The target is a bacterial DUF3037 domain-containing protein.

Target sequence: MTYDYAVIRLVPRVDRGEFINVGVILSSSATGFLKTKIHVNEARVLAFDPKADLESMRATLNAIPLICEGGNLAGDLGKLPLRERFHWLTAPRSSSVQTSPVHSGRCRDLQLALDDVFAKMVL

Starting nanobody, numbered sequentially along the chain: EVQLVESGGGLVQPGGSLRLSCTTSTSISRAVAVGWYRQAPGKQRELVASITSAGRKNYADSMKGRFTISRDNARNTVFLEMNNLTTEDTAVYYCNAKGLSNSGELGAYWGQGTQVTVSS

Predicted complex (target, then binder):
């Protein structure tokens, strides 16, 4: 199975472009798979930027799993087809929550691929 | 483990009002979403209303204007105020919380439900 993924980044100073990896979004439109894993080490974020607004960042991050799941909980975005939801989630942005470029891979088990990328890139 | 306890259900006459409460064991400010679903006899469970950690409220179209969701973060409680009730609102109402697990995945947790009956 072919999949695409992006790494979720917190960017405390957008103008400086420095970031901390906090999650992964992984998609396979052929199988209807769109899932995310997110882990934020708050102490690391505050060490990086003592003025970071963790509540605002967490609120923004919390929208990602809802958009991945789809349906009414993500508002109008949650009603889009899976491919459009993934493209929206991974679109370039000038905000404190961004993603890496999209990368592609192949696997036999999409959940294991997600778990593996998450462990390598975030943990 | 997330625990959810619903209360406030009961018997009410058409045109009446009820306020449902859902108390969660986890901080609702850190939950991804908390909401209310209902299931009438012989029907599928359907979303009634939800509120996200950012405060965005979402209502099923048929409930707009009659139902209001709100939250009290200090008490880990989410409320559903239901007005102008009709017999078609008779159902078991379930609280649902969505949150990121220790593994980083989105999980969903359900309460046991509270019965709302609208009849004369």
């Amino acid at each position: 199975m072919t999949y695409d993924y992006a790494v979720i980044r917190l960017v405390p100073r957008v103008d400086r472009g420095e970031f901390i990896n906090v999650g992964v979004i992984l998609s396979s439109s052929a199988t209807g798979f769109l899932k995310t894993k997110i882990h934020v080490n708050e102490a690391r974020v505050l060490a990086f930027d003592p003025k970071a607004d963790l509540e605002s960042m967490r609120a923004t991050l919390n929208a990602i799993p809802l958009i991945c799941e789809g349906g009414n909980l993500a508002g109008d975005l949650g009603k889009l087809p899976l491919r459009e939801r993934f493209h929206w989630l991974t679109a370039p942005r000038s905000s404190s929550v961004q993603t890496s470029p999209v990368h592609s891979g192949r696997c036999r088990d999409l959940q294991l691929a997600l778990d593996d990328v998450f462990a390598k890139m975030v943990l | 483990e997330v625990q959810l306890v619903e209360s406030g259900g009961g018997l009410v006459q058409p045109g009446g009002s009820l306020r449902l409460s859902c108390t969660t064991s986890t901080s609702i400010s850190r939950a991804v979403a908390v909401g209310w679903y209902r299931q009438a006899p012989g029907k599928q469970r359907e979303l009634v209303a939800s509120i996200t950690s950012a405060g965005r409220k979402n209502y099923a179209d048929s409930m707009k204007g009659r139902f209001t969701i709100s939250r009290d973060n200090a008490r880990n409680t989410v409320f559903l105020e239901m007005n102008n009730l009709t017999t078609e609102d008779t159902a078991v109402y379930y609280c649902n919380a969505k949150g990121l697990s220790n593994s980083g995945e989105l999980g969903a947790y359900w309460g046991q439900g509270t019965q709302v009956t609208v009849s004369s």

All structures described here, and all gains and losses in binding, are computed rather than measured.

## Trial 1: positions 54 and 100

For binding to the target, A54→Q + L100→N is predicted to be harmful, so the starting nanobody remains the baseline. In CDR2, Q54 gains contact with target A59. In CDR3, L100 rests against target I38, whereas the polar N100 lies against target P65. The loop forms new hydrogen bonds but loses the one between binder G104 and the target I38 backbone, which may explain the decline.

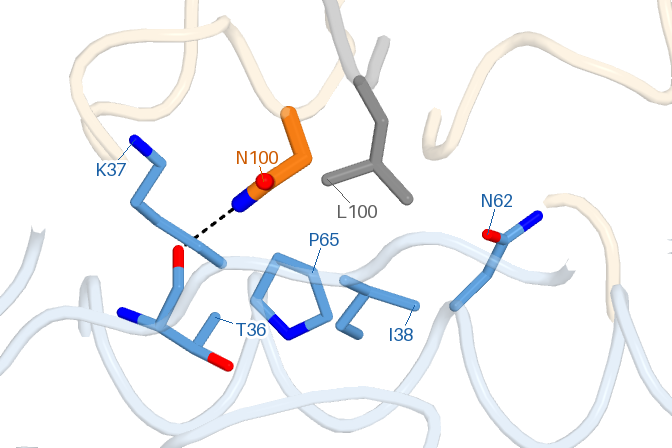
L100→N near target I38 and P65, with the old side chain gray, the new one orange and target residues blue. In every panel, a dashed line is a polar contact in that particular model; the text follows the consensus of the predictions, so the two can differ.

## Trial 2: positions 53 and 54

When it comes to S53→M + A54→I, predicted binding gets much worse. Binder S53 hydrogen-bonds to target N62, while A54 has no stable partner. Two larger hydrophobic side chains might crowd this part of CDR2, but the variant has no reliable pose in which to check.

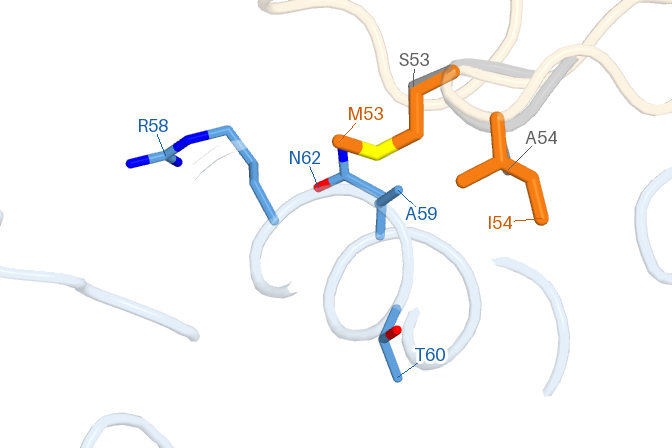
S53→M + A54→I laid onto the earlier pose, near target R58, A59 and N62.

## Trial 3: positions 30, 103 and 104

The R30→L + S103→N + G104→L variant is expected to engage the target far less strongly than the baseline. Removing R30 from CDR1 should relieve repulsion from target R58, but the variant also alters CDR3 where its backbone pairs with target I38. Its placement is too uncertain to assign blame.

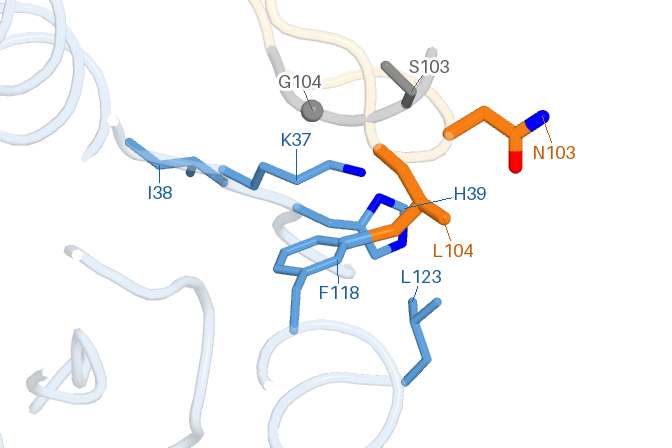
G104→L + S103→N near target K37, I38 and F118.

## Trial 4: positions 30 and 54

By the model's reckoning, R30→D + A54→G makes a much weaker binder. Aspartate might complement target R58, yet the acidic target residues E42 and E55 are also nearby and could repel it. No dependable complex emerges, so this remains conjecture.

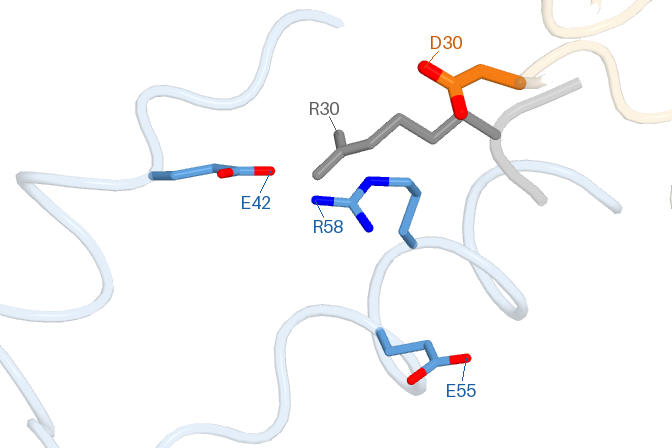
R30→D near target E42, E55 and R58.

## Trial 5: positions 31, 32 and 53

Predicted affinity after A31→I + V32→A + S53→M stands above that of the baseline, and all three changes are carried forward. M53 gives up the serine's hydrogen bond to target N62 and lies across target R58, A59 and N62, a helical surface plausibly suited to a flexible, nonpolar side chain. The smaller A32 still meets target N62 and L66, while I31 has no persistent contact. Binder A33, K98 and L100 also gain packing, which suggests a closer overall fit.

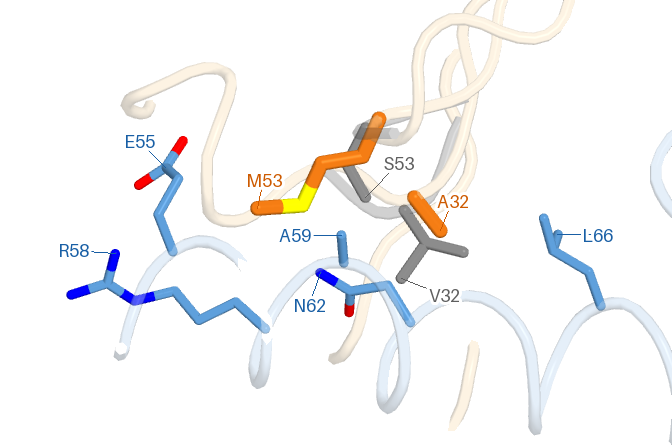
S53→M + V32→A near target R58, A59, N62 and L66.

## Trial 6: positions 58, 100 and 104

Applied to the baseline, N58→D + L100→R + G104→Q strongly disfavors predicted binding. Binder N58 only grazes target N72, but L100 sits against target I38 and P65. Placing a charge on that nonpolar patch, beside an altered G104, is probably costly, although no credible pose is available to show it.

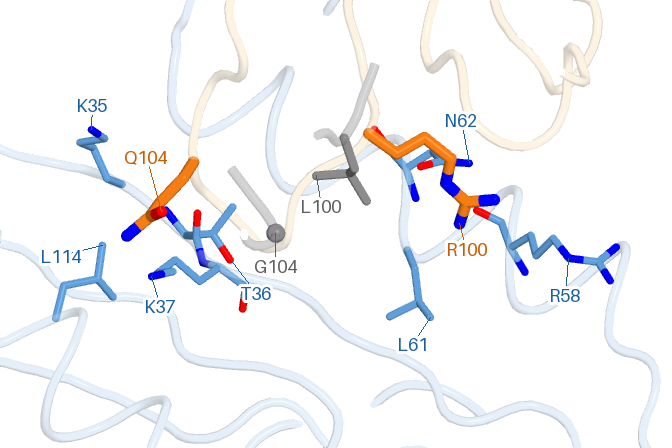
L100→R + G104→Q laid onto the earlier pose, near target K35, K37, R58 and N62.

## Trial 7: positions 32, 52 and 104

For binding, A32→T + T52→F + G104→N is computed to be very harmful. Binder A32 already fits against target N62 and L66, and T52 brushes target L66 and L73. Enlarging both may overfill the space, but the binding geometry is unresolved and the glycine replacement could matter as much.

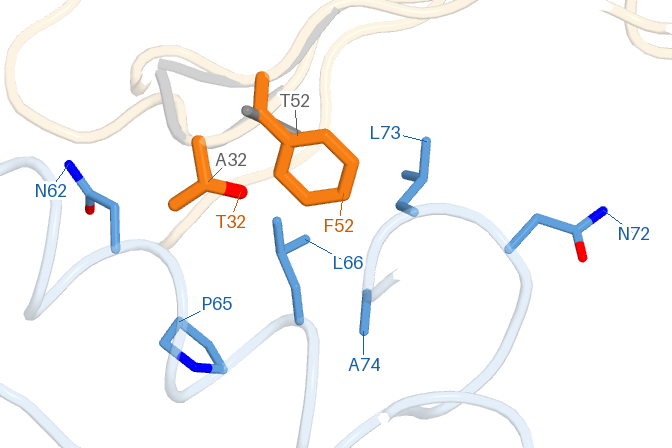
A32→T + T52→F laid onto the earlier pose, near target N62, L66 and L73.

## Trial 8: positions 100 and 105

With L100→K + E105→D, modelled binding gets much worse. In the baseline, binder E105 forms a salt bridge with target K35, lies along target K37 and hydrogen-bonds to target Q111. Aspartate keeps the charge but may lack the reach, while lysine brings a charge to the leucine's nonpolar site. Neither explanation can be checked without a trustworthy pose.

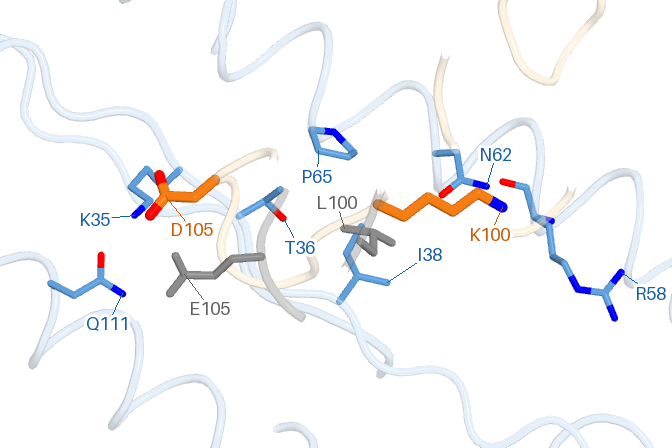
E105→D + L100→K laid onto the earlier pose, near target K35, I38, P65 and Q111.

## Trial 9: positions 32 and 103

The A32→L + S103→A variant is predicted to engage the target less strongly than the baseline. L32 adds target P65 to its contacts, but binder A33 loses its packing with target L66, M53 with target A59, and L100 with target I38. The larger residue may prop the surfaces apart. Position 103 remains peripheral with either side chain.

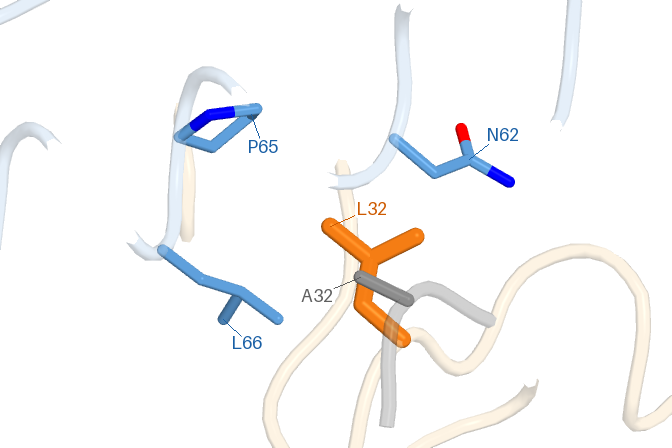
A32→L near target N62, P65 and L66.

## Trial 10: positions 104 and 105

By the model's reckoning, G104→S + E105→Y gives a far weaker binder. Tyrosine removes a negative charge near target D115, but cannot replace the glutamate's salt bridge to target K35, and serine may constrain the adjoining backbone. The variant cannot be placed with confidence.

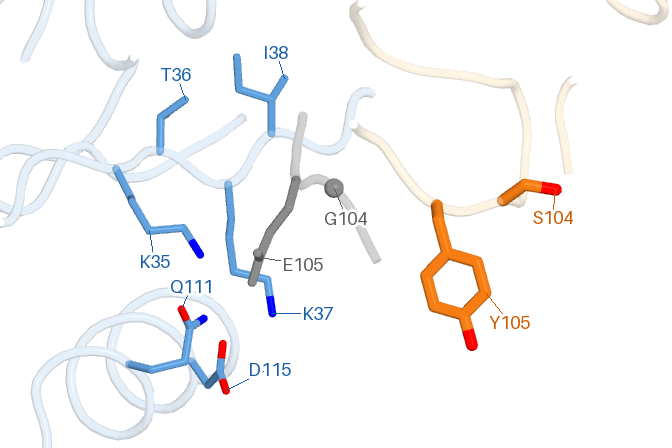
E105→Y + G104→S laid onto the earlier pose, near target K35, K37, Q111 and D115.

## Trial 11: positions 54 and 108

Computed affinity after A54→G + A108→S stands above that of the baseline, and both changes are retained. Position 54 only skims target A59 before and after, and position 108 has no lasting contact. Binder R56 gains a hydrogen bond to the target L73 backbone, perhaps because glycine lets CDR2 adjust, while binder R30 comes close to the like-charged target R58. The presence of A54→G here casts suspicion on R30→D in trial 4, although the backgrounds differ.

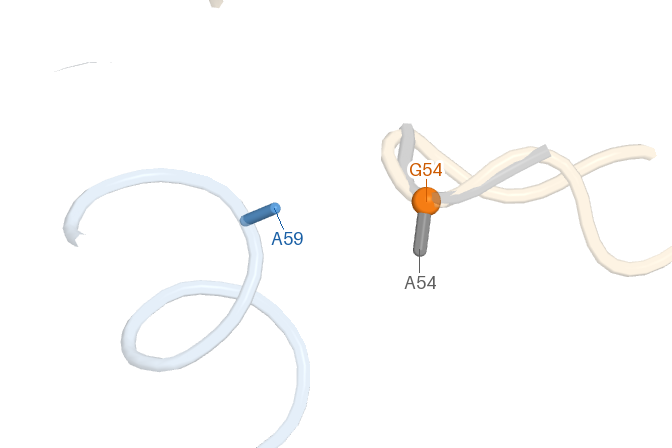
A54→G near target A59.

## Trial 12: positions 99 and 102

Applied to the baseline, G99→A + N102→S favors predicted binding, and this variant becomes the new baseline. Neither CDR3 position contacts the target consistently, before or after, and binder K98 and L106 actually lose packing against target E69. The contacts do not explain the gain; an effect on loop shape is possible.

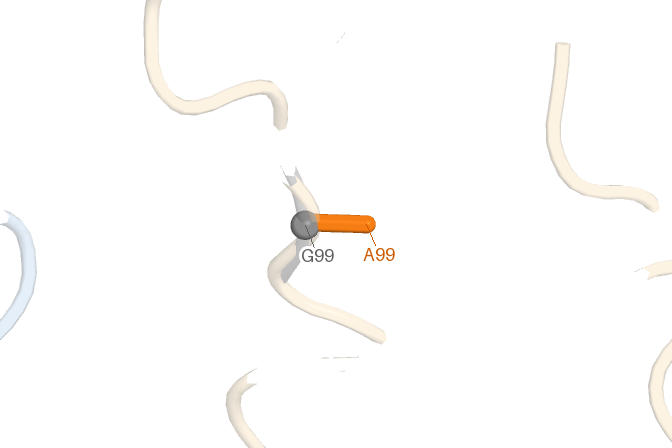
G99→A, with no target residue close enough to be drawn.

## Trial 13: positions 30, 104 and 105

For binding, R30→H + G104→I + E105→Q is predicted to be harmful. I104 preserves the backbone hydrogen bond and adds packing with target I38, H39 and F118. However, H30 lacks the salt bridge that R30 makes in the baseline with target E42, and Q105 lacks the one to target K35. These losses appear to outweigh both the added packing and the relief of repulsion from target R58 and D115.

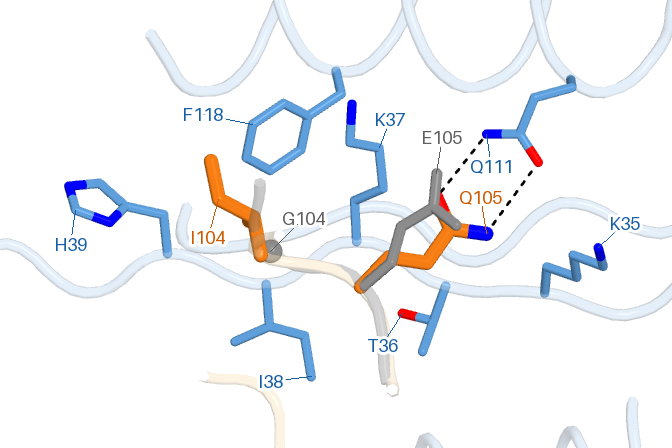
E105→Q + G104→I near target K35, I38, Q111 and F118.

## Trial 14: positions 98 and 104

When it comes to K98→R + G104→Y, expected binding gets worse. Y104 keeps the backbone bond and spreads over target K37, I38, H39, F118 and L123. R98 keeps the salt bridge to target E69 but loses the lysine's packing with target L66 and L73, and binder L100 slips off target P65. New contacts seem not to compensate for disturbing the existing ones.

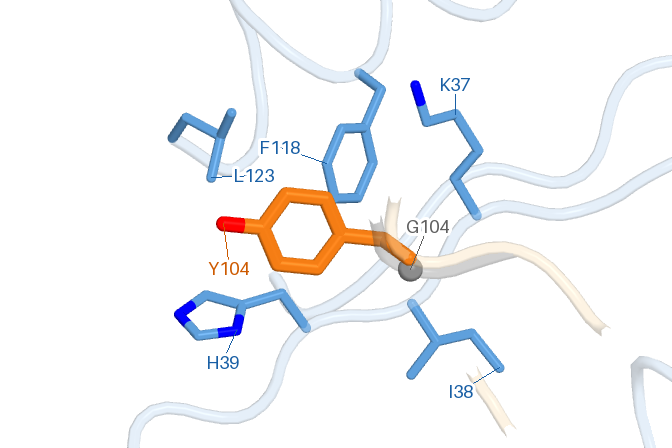
G104→Y near target K37, I38, H39, F118 and L123.

## Trial 15: positions 32 and 53

The A32→V + M53→S variant is modelled to engage the target less strongly than the baseline. Both positions revert to their starting residues: V32 meets the same target residues as alanine, and S53 recovers its hydrogen bond to target N62 at the expense of the methionine's broader packing. This supports the value of A32 and M53 as a pair, without separating their contributions.

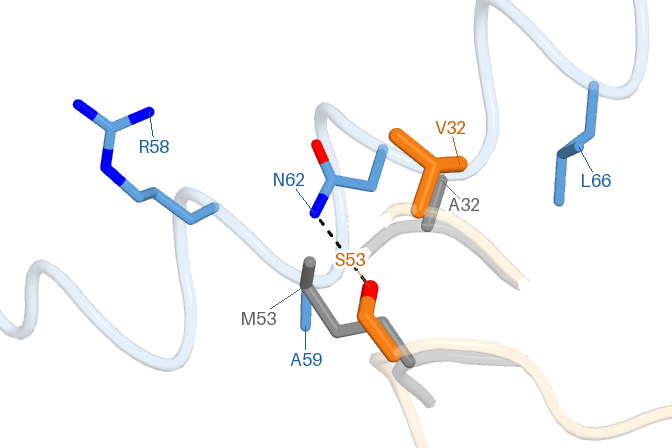
M53→S + A32→V near target R58, A59, N62 and L66.

## Trial 16: positions 53, 56 and 98

By the model's reckoning, M53→E + R56→I + K98→F yields a much weaker binder, with no well-defined pose. Phenylalanine cannot form the lysine's salt bridge to target E69, and glutamate puts a charge where methionine covers target A59. Isoleucine also replaces an arginine at the edge of the target's L73–G75 loop. Any of these could contribute.

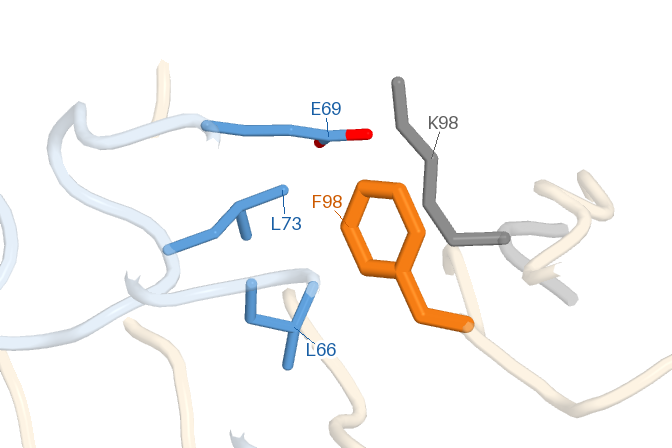
K98→F near target L66, E69 and L73.

## Trial 17: positions 54 and 103

Predicted affinity after G54→I + S103→H stands below that of the baseline. Despite their size, I54 stays marginal to target A59, and H103 to target K37 and F118. Binder A33 even gains contact with target L73, so the contacts leave the decline unexplained. Reduced freedom in CDR2 is one possibility.

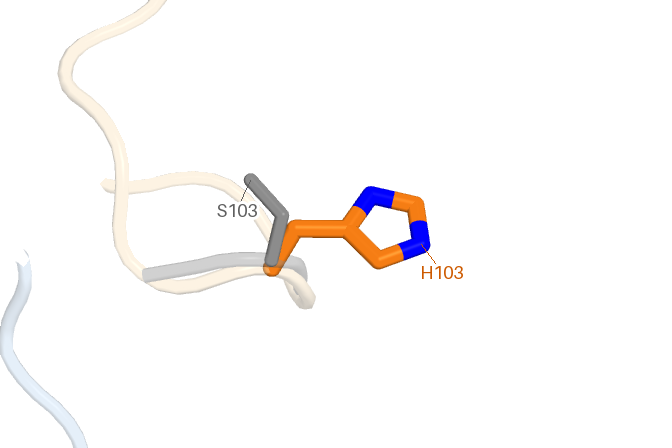
S103→H, with no target residue close enough to be drawn.

## Trial 18: positions 50, 100 and 104

Applied to the baseline, S50→A + L100→Y + G104→N strongly disfavors computed binding. Position 50 remains on the fringe of target L73, and Y100 keeps the leucine's partners, target I38 and P65. N104 adds a hydrogen bond to the target I38 backbone and touches target F118. Binder R30 loses its salt bridge to target E42, but this hardly accounts for so large a drop.

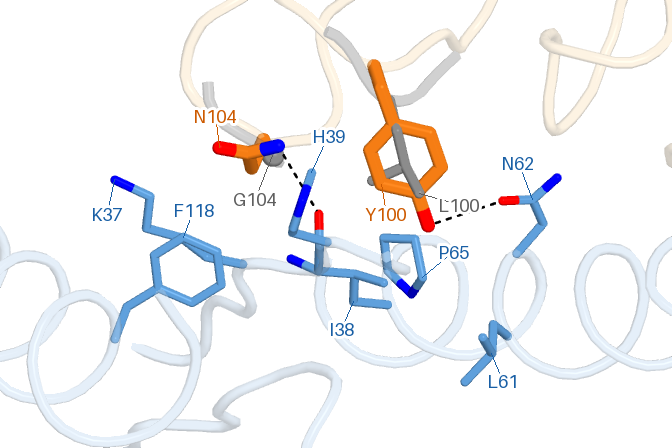
G104→N + L100→Y near target I38, P65 and F118.

## What the predictions favor

The best design is that of trial 12, which carries A31→I + V32→A + S53→M + A54→G + G99→A + N102→S + A108→S. It has a confidently modelled interface and is predicted to bind far better than the starting nanobody.

Final sequence: EVQLVESGGGLVQPGGSLRLSCTTSTSISRIAAVGWYRQAPGKQRELVASITMGGRKNYADSMKGRFTISRDNARNTVFLEMNNLTTEDTAVYYCNAKALSSSGELGSYWGQGTQVTVSS

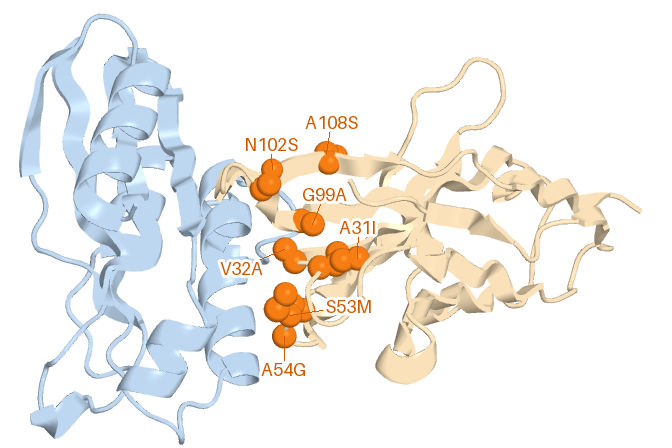
The final complex, with the target pale blue, the binder pale orange and side chains that differ from the start as orange spheres.

Against the target helix spanning R58 to E69, the predictions favor a small residue at binder position 32 together with a flexible, nonpolar methionine at 53. Binder A33 and L106 extend this packing over target L66 and P65, and framework L47 meets target N72. Lysine suits binder position 98, where it both pairs with target E69 and lies against target L66 and L73.

Along the target strand from K35 to I38, the preferred binder residues are L100 for nonpolar packing, G104 at the backbone hydrogen bond, and E105 to reach target K35 and Q111. In CDR1, arginine at position 30 is favored despite nearby target R58, possibly because it can pair with target E42.

The predictions argue against bulk at binder positions 32 and 54, polar or charged residues at 100, and giving up the salt bridges. Every variant that replaces G104 is also predicted to bind less well, even when it gains contacts. Because changes always arrive in combination, these preferences remain inferences, but together they favor a close fit that preserves the charge pairs over simply adding contact.